# A nanobody against pyridoxamine 5'-phosphate oxidase

The target was pyridoxamine 5'-phosphate oxidase from Hyphomicrobiales: MLTHEMKRLIGEQPLGFLATVTTDGRPSVSPKGTFTVLDDATIAFGEIRSPGSIRNLQTNSQAEVNFVDVFTRKGCRISGTAKIVARGEAEFDTLLARLNTALAPRIRAIVVIAVTKASPLSSPSYDDGVSEESLRKAWTARFRRLQPGEKWAE

The starting binder was a 120-residue nanobody (VHH): DVQLVESGGGLVQAGGSLRLSCAASGFTSNNNAMYWGRQAPGKGREWVSGIGWNGILTAYASSVKGRFTISRDNAKNTLYLQMNNLKPEDTALYYCAKIETEKKTSSLYWGQGTQVTVSS

Structure prediction before any mutation:
Amino acid sequence: MLTHEMKRLIGEQPLGFLATVTTDGRPSVSPKGTFTVLDDATIAFGEIRSPGSIRNLQTNSQAEVNFVDVFTRKGCRISGTAKIVARGEAEFDTLLARLNTALAPRIRAIVVIAVTKASPLSSPSYDDGVSEESLRKAWTARFRRLQPGEKWAE
Amino acid sequence: DVQLVESGGGLVQAGGSLRLSCAASGFTSNNNAMYWGRQAPGKGREWVSGIGWNGILTAYASSVKGRFTISRDNAKNTLYLQMNNLKPEDTALYYCAKIETEKKTSSLYWGQGTQVTVSS
């Protein structure tokens, strides 16, 4: 289900933007920085300070996550169903170790998403023939200019 | 063979300090997070503290925040836990943990533990 490129992207840039549905049917989007790939059809993240996301998933397990390589502007959209594993449940410690994060002591629950659909995303710039190398170079330069207190050769 | 050996435990009066060490060997990489956990008598294992591979990002359970400090020395392959202002409820067997990801299967390894006993 997940392609090699999708798994590489998630591993390299694990900040995912998680979409959930509120109890009154409205969208809710929250960034999660601890995403990891568990296998070809499963991703997970640790919940630290997003009790709203957990409440939404408890009443509607449908979830969608966007991952984007901010340099190449390639990404993926991953849709799936969430299962919540709370601290104290049998699988929790094994899953927590898989996240490989210093934040482990603060994670109160792990959300495991069984992937039902995964689609690549890309910038419209690729429709115009811009190379990945050119886009990476341009965005690298822009992000360097955005760094506080740094000076770069012009 | 991977090995984690904790040391520095002992008996200490409430309000005192201890410094735990964990010597790691046999791991293929220093690019993984390391952790301290503990288990008090009759209770489940609790995650106490974690530290990222380069020592910058750290995290603590709320029960120890402000009193315990995790650190690591990658040149010595050693993890530390400085425990200050110890309380009787800190009494537990303290374990070091590290992930091994460079083998075919990611695995979490635990040490044998070092006993900390805090008397009132």
């Amino acid at each position: 289900m997940l392609t090699h490129e999708m798994k590489r992207l998630i591993g390299e840039q694990p900040l995912g933007f998680l979409a959930t549905v509120t109890t009154d049917g409205r969208p809710s989007v929250s960034p999660k920085g601890t995403f990891t790939v568990l296998d070809d059809a499963t991703i997970a993240f640790g919940e630290i300070r997003s009790p709203g996301s957990i409440r939404n998933l408890q009443t509607n397990s449908q979830a969608e996550v966007n991952f984007v390589d901010v340099f190449t502007r390639k990404g993926c959209r991953i849709s799936g169903t969430a299962k919540i594993v709370a601290r104290g449940e049998a699988e929790f410690d094994t899953l927590l170790a898989r996240l490989n994060t210093a934040l482990a002591p603060r994670i109160r629950a792990i959300v495991v998403i069984a992937v039902t659909k995964a689609s690549p995303l890309s910038s419209p710039s690729y429709d115009d023939g811009v190379s990945e190398e050119s886009l990476r170079k341009a965005w690298t330069a822009r992000f360097r200019r955005l760094q506080p207190g740094e000076k770069w050769a012009e | 063979d991977v090995q984690l050996v904790e040391s520095g435990g002992g008996l200490v009066q409430a309000g005192g300090s201890l410094r735990l060490s964990c010597a790691a060997s046999g791991f293929t990489s220093n690019n993984n997070a390391m952790y301290w956990g503990r288990q008090a008598p009759g209770k489940g294992r609790e995650w106490v503290s974690g530290i990222g591979w380069n020592g910058i990002l750290t995290a603590y359970a709320s029960s120890v925040k402000g009193r315990f400090t995790i650190s690591r020395d990658n040149a010595k392959n050693t993890l530390y836990l400085q425990m200050n202002n110890l309380k009787p409820e800190d009494t537990a067997l303290y374990y070091c943990a590290k992930i091994e990801t460079e083998k075919k299967t990611s695995s979490l390894y635990w040490g044998q533990g070092t006993q900390v006993t805090v008397s009132s």

The site ran from target Asp93 to Arg106. A helix bearing Leu96, Ala97 and Arg98 led into a loop of Asn100, Thr101, Ala102 and Leu103, followed by a helix bearing Ala104 and Pro105. In the starting design, the nanobody's CDR1 hydrogen-bonded to the loop, CDR2 lay against its far end, and CDR3 and framework Trp47 met the first helix. Numbering is sequential along each chain and follows no antibody scheme.

All structures were computed, so every effect on binding is a prediction rather than a measurement. Each variant was compared with the baseline, the best design up to that point.

## 1. p.Gly52Ser/p.Ser106Thr/p.Leu108Phe

Binder Gly52 grazed target Ala102, Ser106 had no steady partner, and Leu108 rested on target Ala97. Predicted affinity rose, and all three substitutions entered the baseline.

Thr106 now lay against target Ala97 and Arg98, and Phe108 covered target Leu96 and Ala97, while Ser52 remained marginal. Binder Trp47 left target Leu96, but Tyr35 reached target Pro105 and Asn31 gained a backbone hydrogen bond to target Asn100. The added methyl group and aromatic ring probably covered the helix more fully, although their contributions could not be separated.

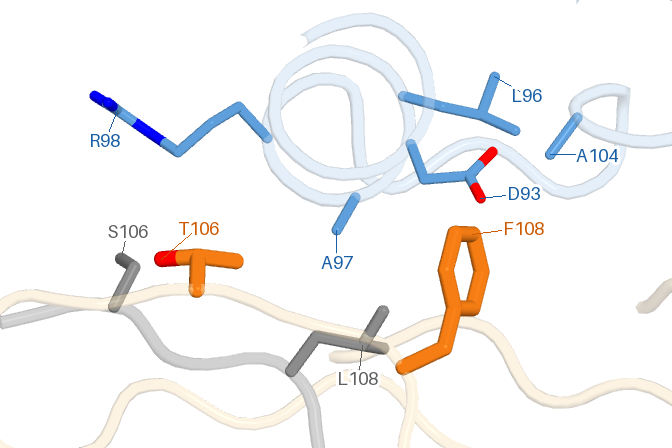
Substitutions p.Leu108Phe/p.Ser106Thr near target Leu96, Ala97 and Arg98, with old side chains gray, new ones orange and target residues blue. Only one of the repeated predictions is pictured each time, with dashes for its possible hydrogen bonds; the text counts only contacts that most of the models share.

## 2. p.Ile51Val/p.Ser107Thr

Binder Ile51 and Ser107 made only glancing contact with target Ala102 and Ala97, respectively. Predicted affinity was essentially unchanged, and the baseline stood.

Both replacements stayed at the fringe, and binder Trp47 regained target Leu96. Conservative changes at such peripheral positions apparently mattered little.

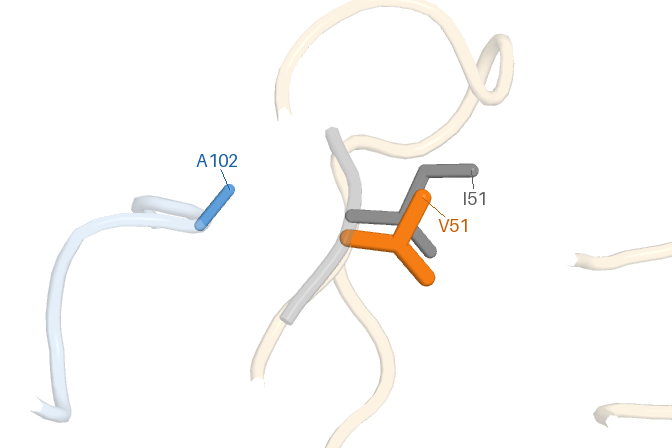
Substitution p.Ile51Val beside target Ala102.

## 3. p.Ser52Phe/p.Ile99Thr

Binder Ser52 brushed target Ala102, while Ile99 sat against target Ala97 and Asn100. The predicted effect was negative, and neither change was kept.

Phe52 found no additional contact. Thr99 hydrogen-bonded to target Asn100 but gave up the isoleucine's packing. Binder Asn32 lost its bond to that asparagine and Tyr35 left target Pro105, though Trp47 recovered target Leu96. The new polar contact may have been poor compensation for lost nonpolar coverage.

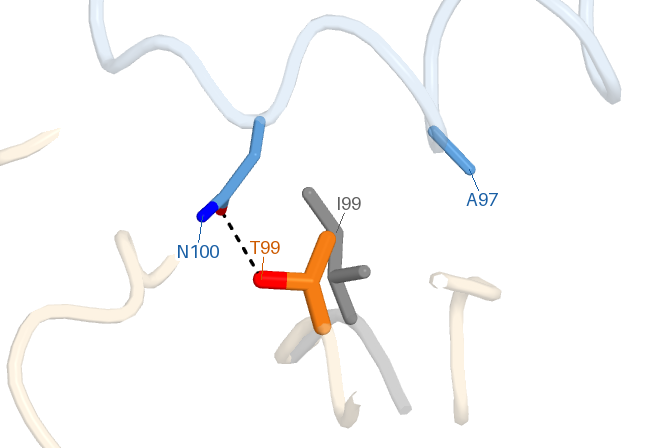
Substitution p.Ile99Thr with target Ala97 and Asn100.

## 4. p.Tyr35Arg/p.Phe108Tyr

Binder Tyr35 hydrogen-bonded to the backbone of target Thr101 and leaned on target Ala104 and Pro105. Binder Phe108 covered target Leu96 and Ala97. Predicted affinity fell sharply, and the variant was discarded.

The complex could not be modeled reliably. Arginine plausibly lacked tyrosine's fit, a flat ring with a fixed hydroxyl, while a new hydroxyl at 108 may have been costly to bury against nonpolar residues.

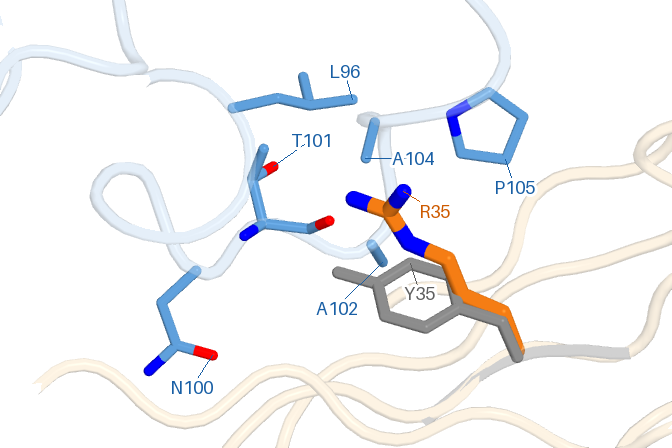
Substitution p.Tyr35Arg, overlaid on the baseline pose, near target Thr101, Ala104 and Pro105.

## 5. p.Asn31Leu/p.Leu57Trp/p.Thr106Val

Binder Asn31 made a backbone hydrogen bond to target Asn100, Leu57 only skimmed target Ala102 in this baseline, and Thr106 met target Ala97 and Arg98. Predicted affinity was much lower, so the baseline was retained.

No dependable binding orientation emerged. The bulky indole may have crowded the target loop, but the loss of polar groups at binder positions 31 and 106 could also have contributed.

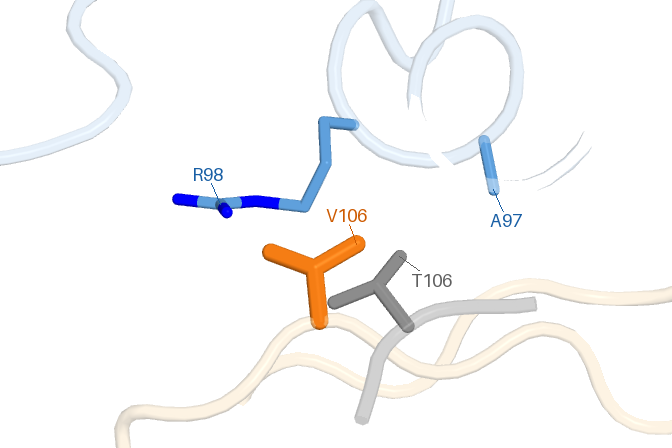
Substitution p.Thr106Val beside target Ala97 and Arg98.

## 6. p.Asn32Leu/p.Gly50Phe

Binder Asn32 hydrogen-bonded to target Asn100, and Gly50 lay just within reach of target Ala102 and Pro105. The pair had a strongly negative predicted effect and was dropped.

The nanobody's placement became uncertain. Leucine offered no side-chain hydrogen bond, and a phenyl ring probably needed more room than the glycine had left beside the target.

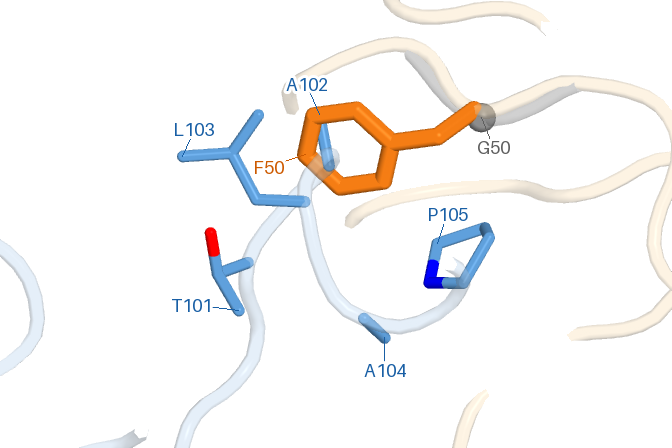
Substitution p.Gly50Phe, overlaid on the baseline pose, facing target Thr101 through Pro105.

## 7. p.Ile99Val/p.Thr105Ile

Binder Ile99 contacted target Ala97 and Asn100, whereas binder Thr105 had no lasting contact. Predicted affinity was higher, and this variant became the baseline.

Val99 kept only the contact with target Ala97, and Ile105 did not engage the target, so the contacts did not explain the gain. A smaller, still nonpolar and β-branched residue at 99 may have fitted more easily, or Ile105 may have influenced the shape of CDR3.

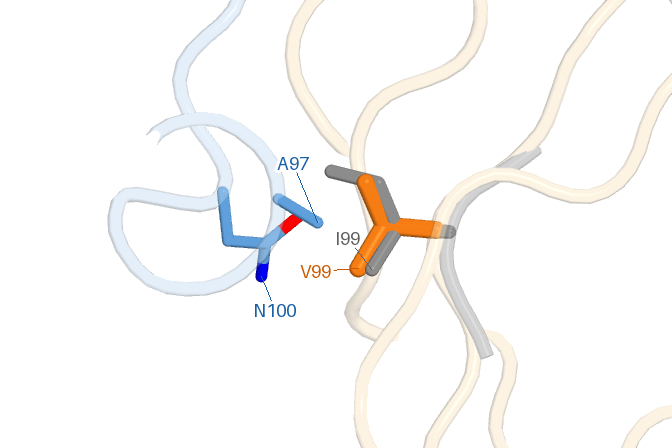
Substitution p.Ile99Val with target Ala97 and Asn100.

## 8. p.Tyr35Met/p.Leu57Val

Binder Tyr35 bonded to the backbone of target Thr101 and pressed against target Thr101, Ala104 and Pro105. Binder Leu57 now rested on target Ala102 and Leu103. Predicted affinity fell steeply, leaving the baseline in place.

New contacts could not be assigned with confidence. Methionine lacked both ring and hydroxyl, and valine had a shorter reach than leucine, so the hold on the loop probably weakened at one or both points.

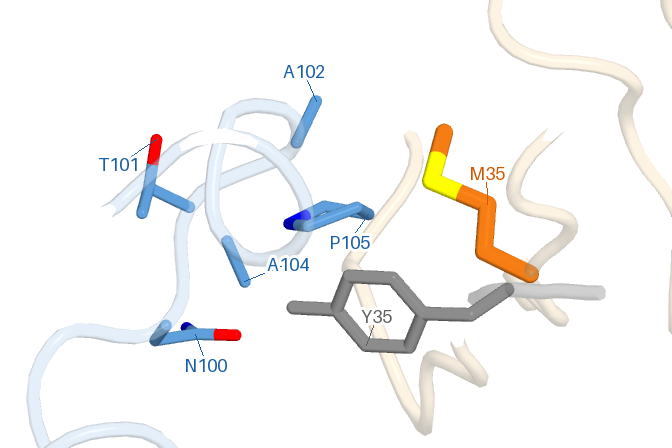
Substitution p.Tyr35Met near target Thr101, Ala104 and Pro105.

## 9. p.Asn30Ser/p.Ala33Asn

Binder Asn30 had no steady partner. Binder Ala33 made a backbone hydrogen bond to target Asn100 and touched target Thr101. The predicted effect was positive, and both substitutions were carried forward.

Asn33 hydrogen-bonded to the backbone of target Asn100, and binder Val99 now packed against that residue. Binder Asn31 and Asn32 lost their bonds to it, and Ser30 stayed out of contact. One well-placed bond may have been worth more than the several it replaced, although an indirect effect of Ser30 remained possible.

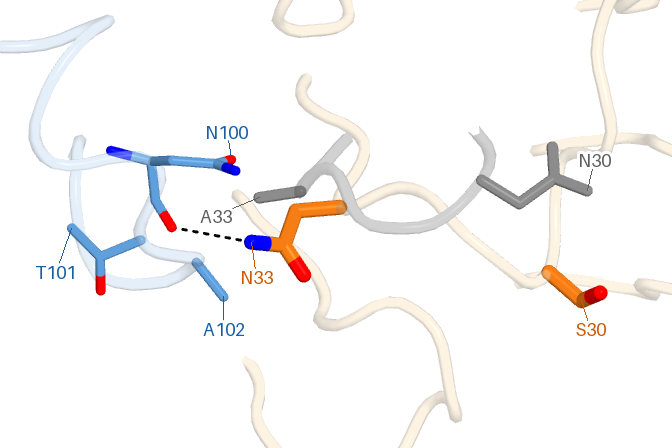
Substitutions p.Ala33Asn/p.Asn30Ser with target Asn100, Thr101 and Ala102.

## 10. p.Ser29Phe/p.Lys104Gly

Neither Ser29 nor Lys104 of the binder touched the target consistently. Predicted affinity was lower, and the variant was set aside.

The replacements made no steady contact either, while binder Tyr35 gained a hydrogen bond to target Asn100 and lost its packing against target Ala102. These shifts gave no clear explanation. Glycine may have made CDR3 more flexible, or phenylalanine may have disturbed CDR1.

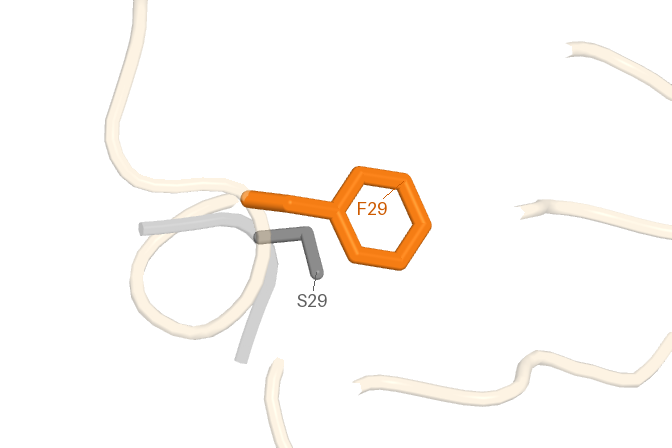
Substitution p.Ser29Phe, with no target residue near enough to be drawn.

## 11. p.Asn33Ser/p.Leu57Phe/p.Val99Asn

Binder Asn33 bonded to the backbone of target Asn100, Leu57 covered target Ala102 and Leu103, and Val99 met target Ala97 and Asn100. Predicted affinity fell far below that of the baseline, which was kept.

Ser33 and Phe57 only grazed the loop. Asn99 hydrogen-bonded to target Asn100 and still lay against it, but both it and binder Thr106 lost target Ala97, and Tyr35 lost target Ala102. Serine was probably too short to replace Asn33, and, as in variant 3, a polar residue at 99 gained a bond while giving up nonpolar contact.

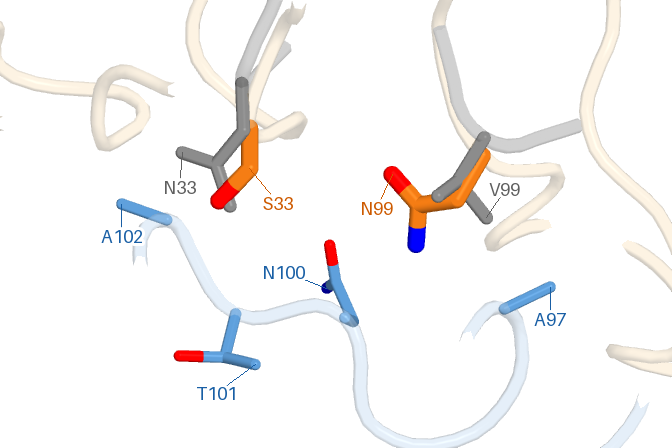
Substitutions p.Asn33Ser/p.Val99Asn near target Ala97 and Asn100 through Ala102.

## 12. p.Thr106Lys/p.Phe108Val

Together, binder Thr106 and Phe108 spanned target Leu96, Ala97 and Arg98. The predicted effect was strongly negative, and neither substitution was adopted.

Lys106 made no stable contact, and Val108 scarcely reached target Ala97. Binder Trp47 lost target Pro105, and Tyr35 exchanged packing against target Ala102 for a bond to target Asn100. Uncovering the helix was the likely cause: valine was small, and lysine may have been repelled by target Arg98.

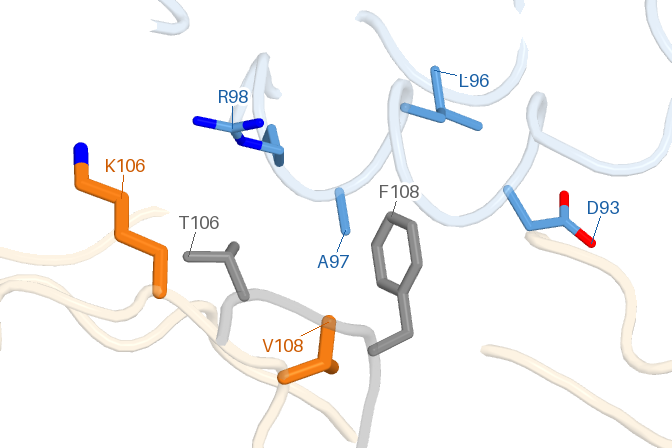
Substitutions p.Phe108Val/p.Thr106Lys facing target Asp93, Leu96, Ala97 and Arg98.

## 13. p.Ser52Arg/p.Ala59Val/p.Ser107Ile

Binder Ala59 sat against target Leu103, while Ser52 and Ser107 lightly touched target Ala102 and Ala97, respectively. The variant had far lower predicted affinity and was not retained.

No trustworthy model of the complex resulted. All three side chains grew, so crowding was plausible, perhaps where position 59 already met the target.

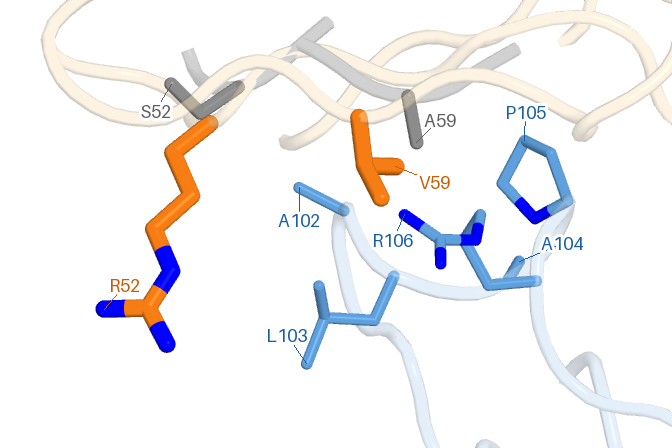
Substitutions p.Ala59Val/p.Ser52Arg beside target Ala102 through Arg106.

## 14. p.Gly50Ile/p.Val99Leu

Binder Gly50 bordered target Ala102 and Pro105, and Val99 rested on target Ala97 and Asn100. A large fall in predicted affinity left the baseline unchanged.

The binding geometry was unresolved. As in variant 6, a large side chain at 50 may not have fitted. Leucine at 99, though nonpolar, also branched farther from the backbone than valine and may have suited the space less well.

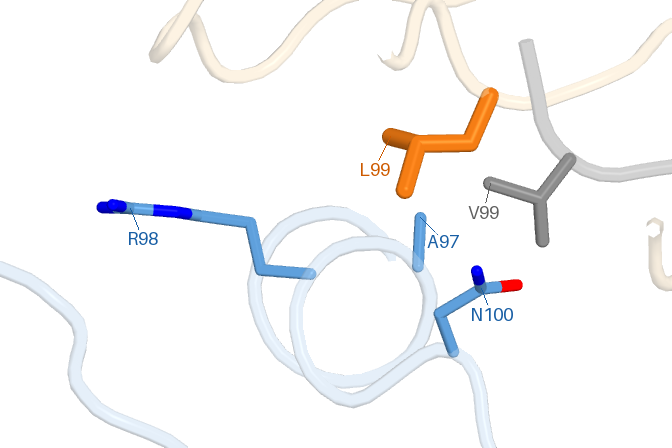
Substitution p.Val99Leu with target Ala97, Arg98 and Asn100.

## 15. p.Leu57Phe/p.Ala59Leu/p.Thr106Glu

Binder Leu57 and Ala59 shared target Leu103, with Leu57 also on target Ala102, while Thr106 contacted target Ala97 and Arg98. Predicted affinity was again much lower, and the changes were discarded.

The nanobody could not be placed reliably. Larger residues at 57 and 59 may have overfilled the space beside the loop, and any attraction between glutamate and target Arg98 was evidently insufficient to rescue the variant.

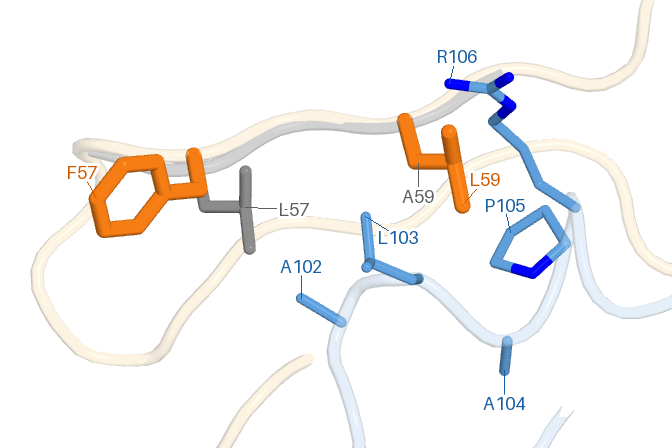
Substitutions p.Ala59Leu/p.Leu57Phe, overlaid on the baseline pose, near target Ala102 through Arg106.

## 16. p.Ser52Ile/p.Leu57Ile/p.Ser107Arg

Binder Leu57 lay on target Ala102 and Leu103, while Ser52 and Ser107 brushed target Ala102 and Ala97, respectively. The predicted effect was large and negative, so the baseline held.

No reliable contacts were available to explain the loss. Branching close to the backbone at 52 and 57 may have spoiled the fit of CDR2, or Arg107 may have brought unfavorable bulk and charge toward the helix.

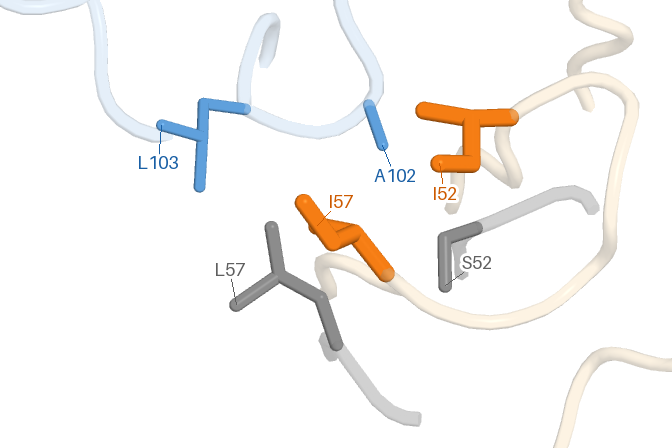
Substitutions p.Leu57Ile/p.Ser52Ile beside target Ala102 and Leu103.

## The final design and the target's preferences

The best design overall was variant 9: DVQLVESGGGLVQAGGSLRLSCAASGFTSSNNNMYWGRQAPGKGREWVSGISWNGILTAYASSVKGRFTISRDNAKNTLYLQMNNLKPEDTALYYCAKVETEKKITSFYWGQGTQVTVSS

It carried p.Asn30Ser/p.Ala33Asn/p.Gly52Ser/p.Ile99Val/p.Thr105Ile/p.Ser106Thr/p.Leu108Phe. Its predicted affinity was far higher than that of the starting nanobody, and its interface was modeled with moderate confidence.

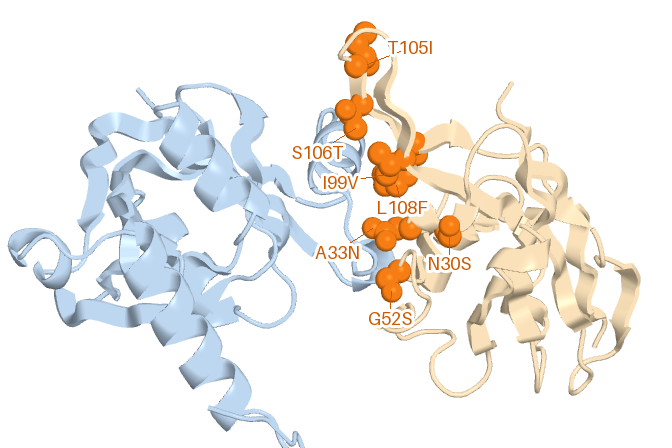
The final complex, with the target pale blue, the binder pale orange and side chains that differ from the start as orange spheres.

Because substitutions always came in groups, preferences at single positions remained inferences. On the target helix at Leu96 to Arg98, the predictions favored close, largely nonpolar coverage by binder Phe108, Thr106 and the compact Val99. On the target loop, they favored hydrogen bonds to the backbone, from binder Asn33 to target Asn100 and from binder Tyr35 to target Thr101, with the tyrosine also packing against nearby residues. Binder Leu57 and the small Ala59 supplied aliphatic contact at target Leu103, while framework Trp47 bridged target Leu96 and Pro105.

The predictions disfavored variants that replaced binder Tyr35 or Leu57, added bulk at 50, 52 or 59, put a polar residue or leucine at 99, charged 106, or shrank 108. Overall, they favored snug, uncharged side chains around a few hydrogen bonds to the target's backbone.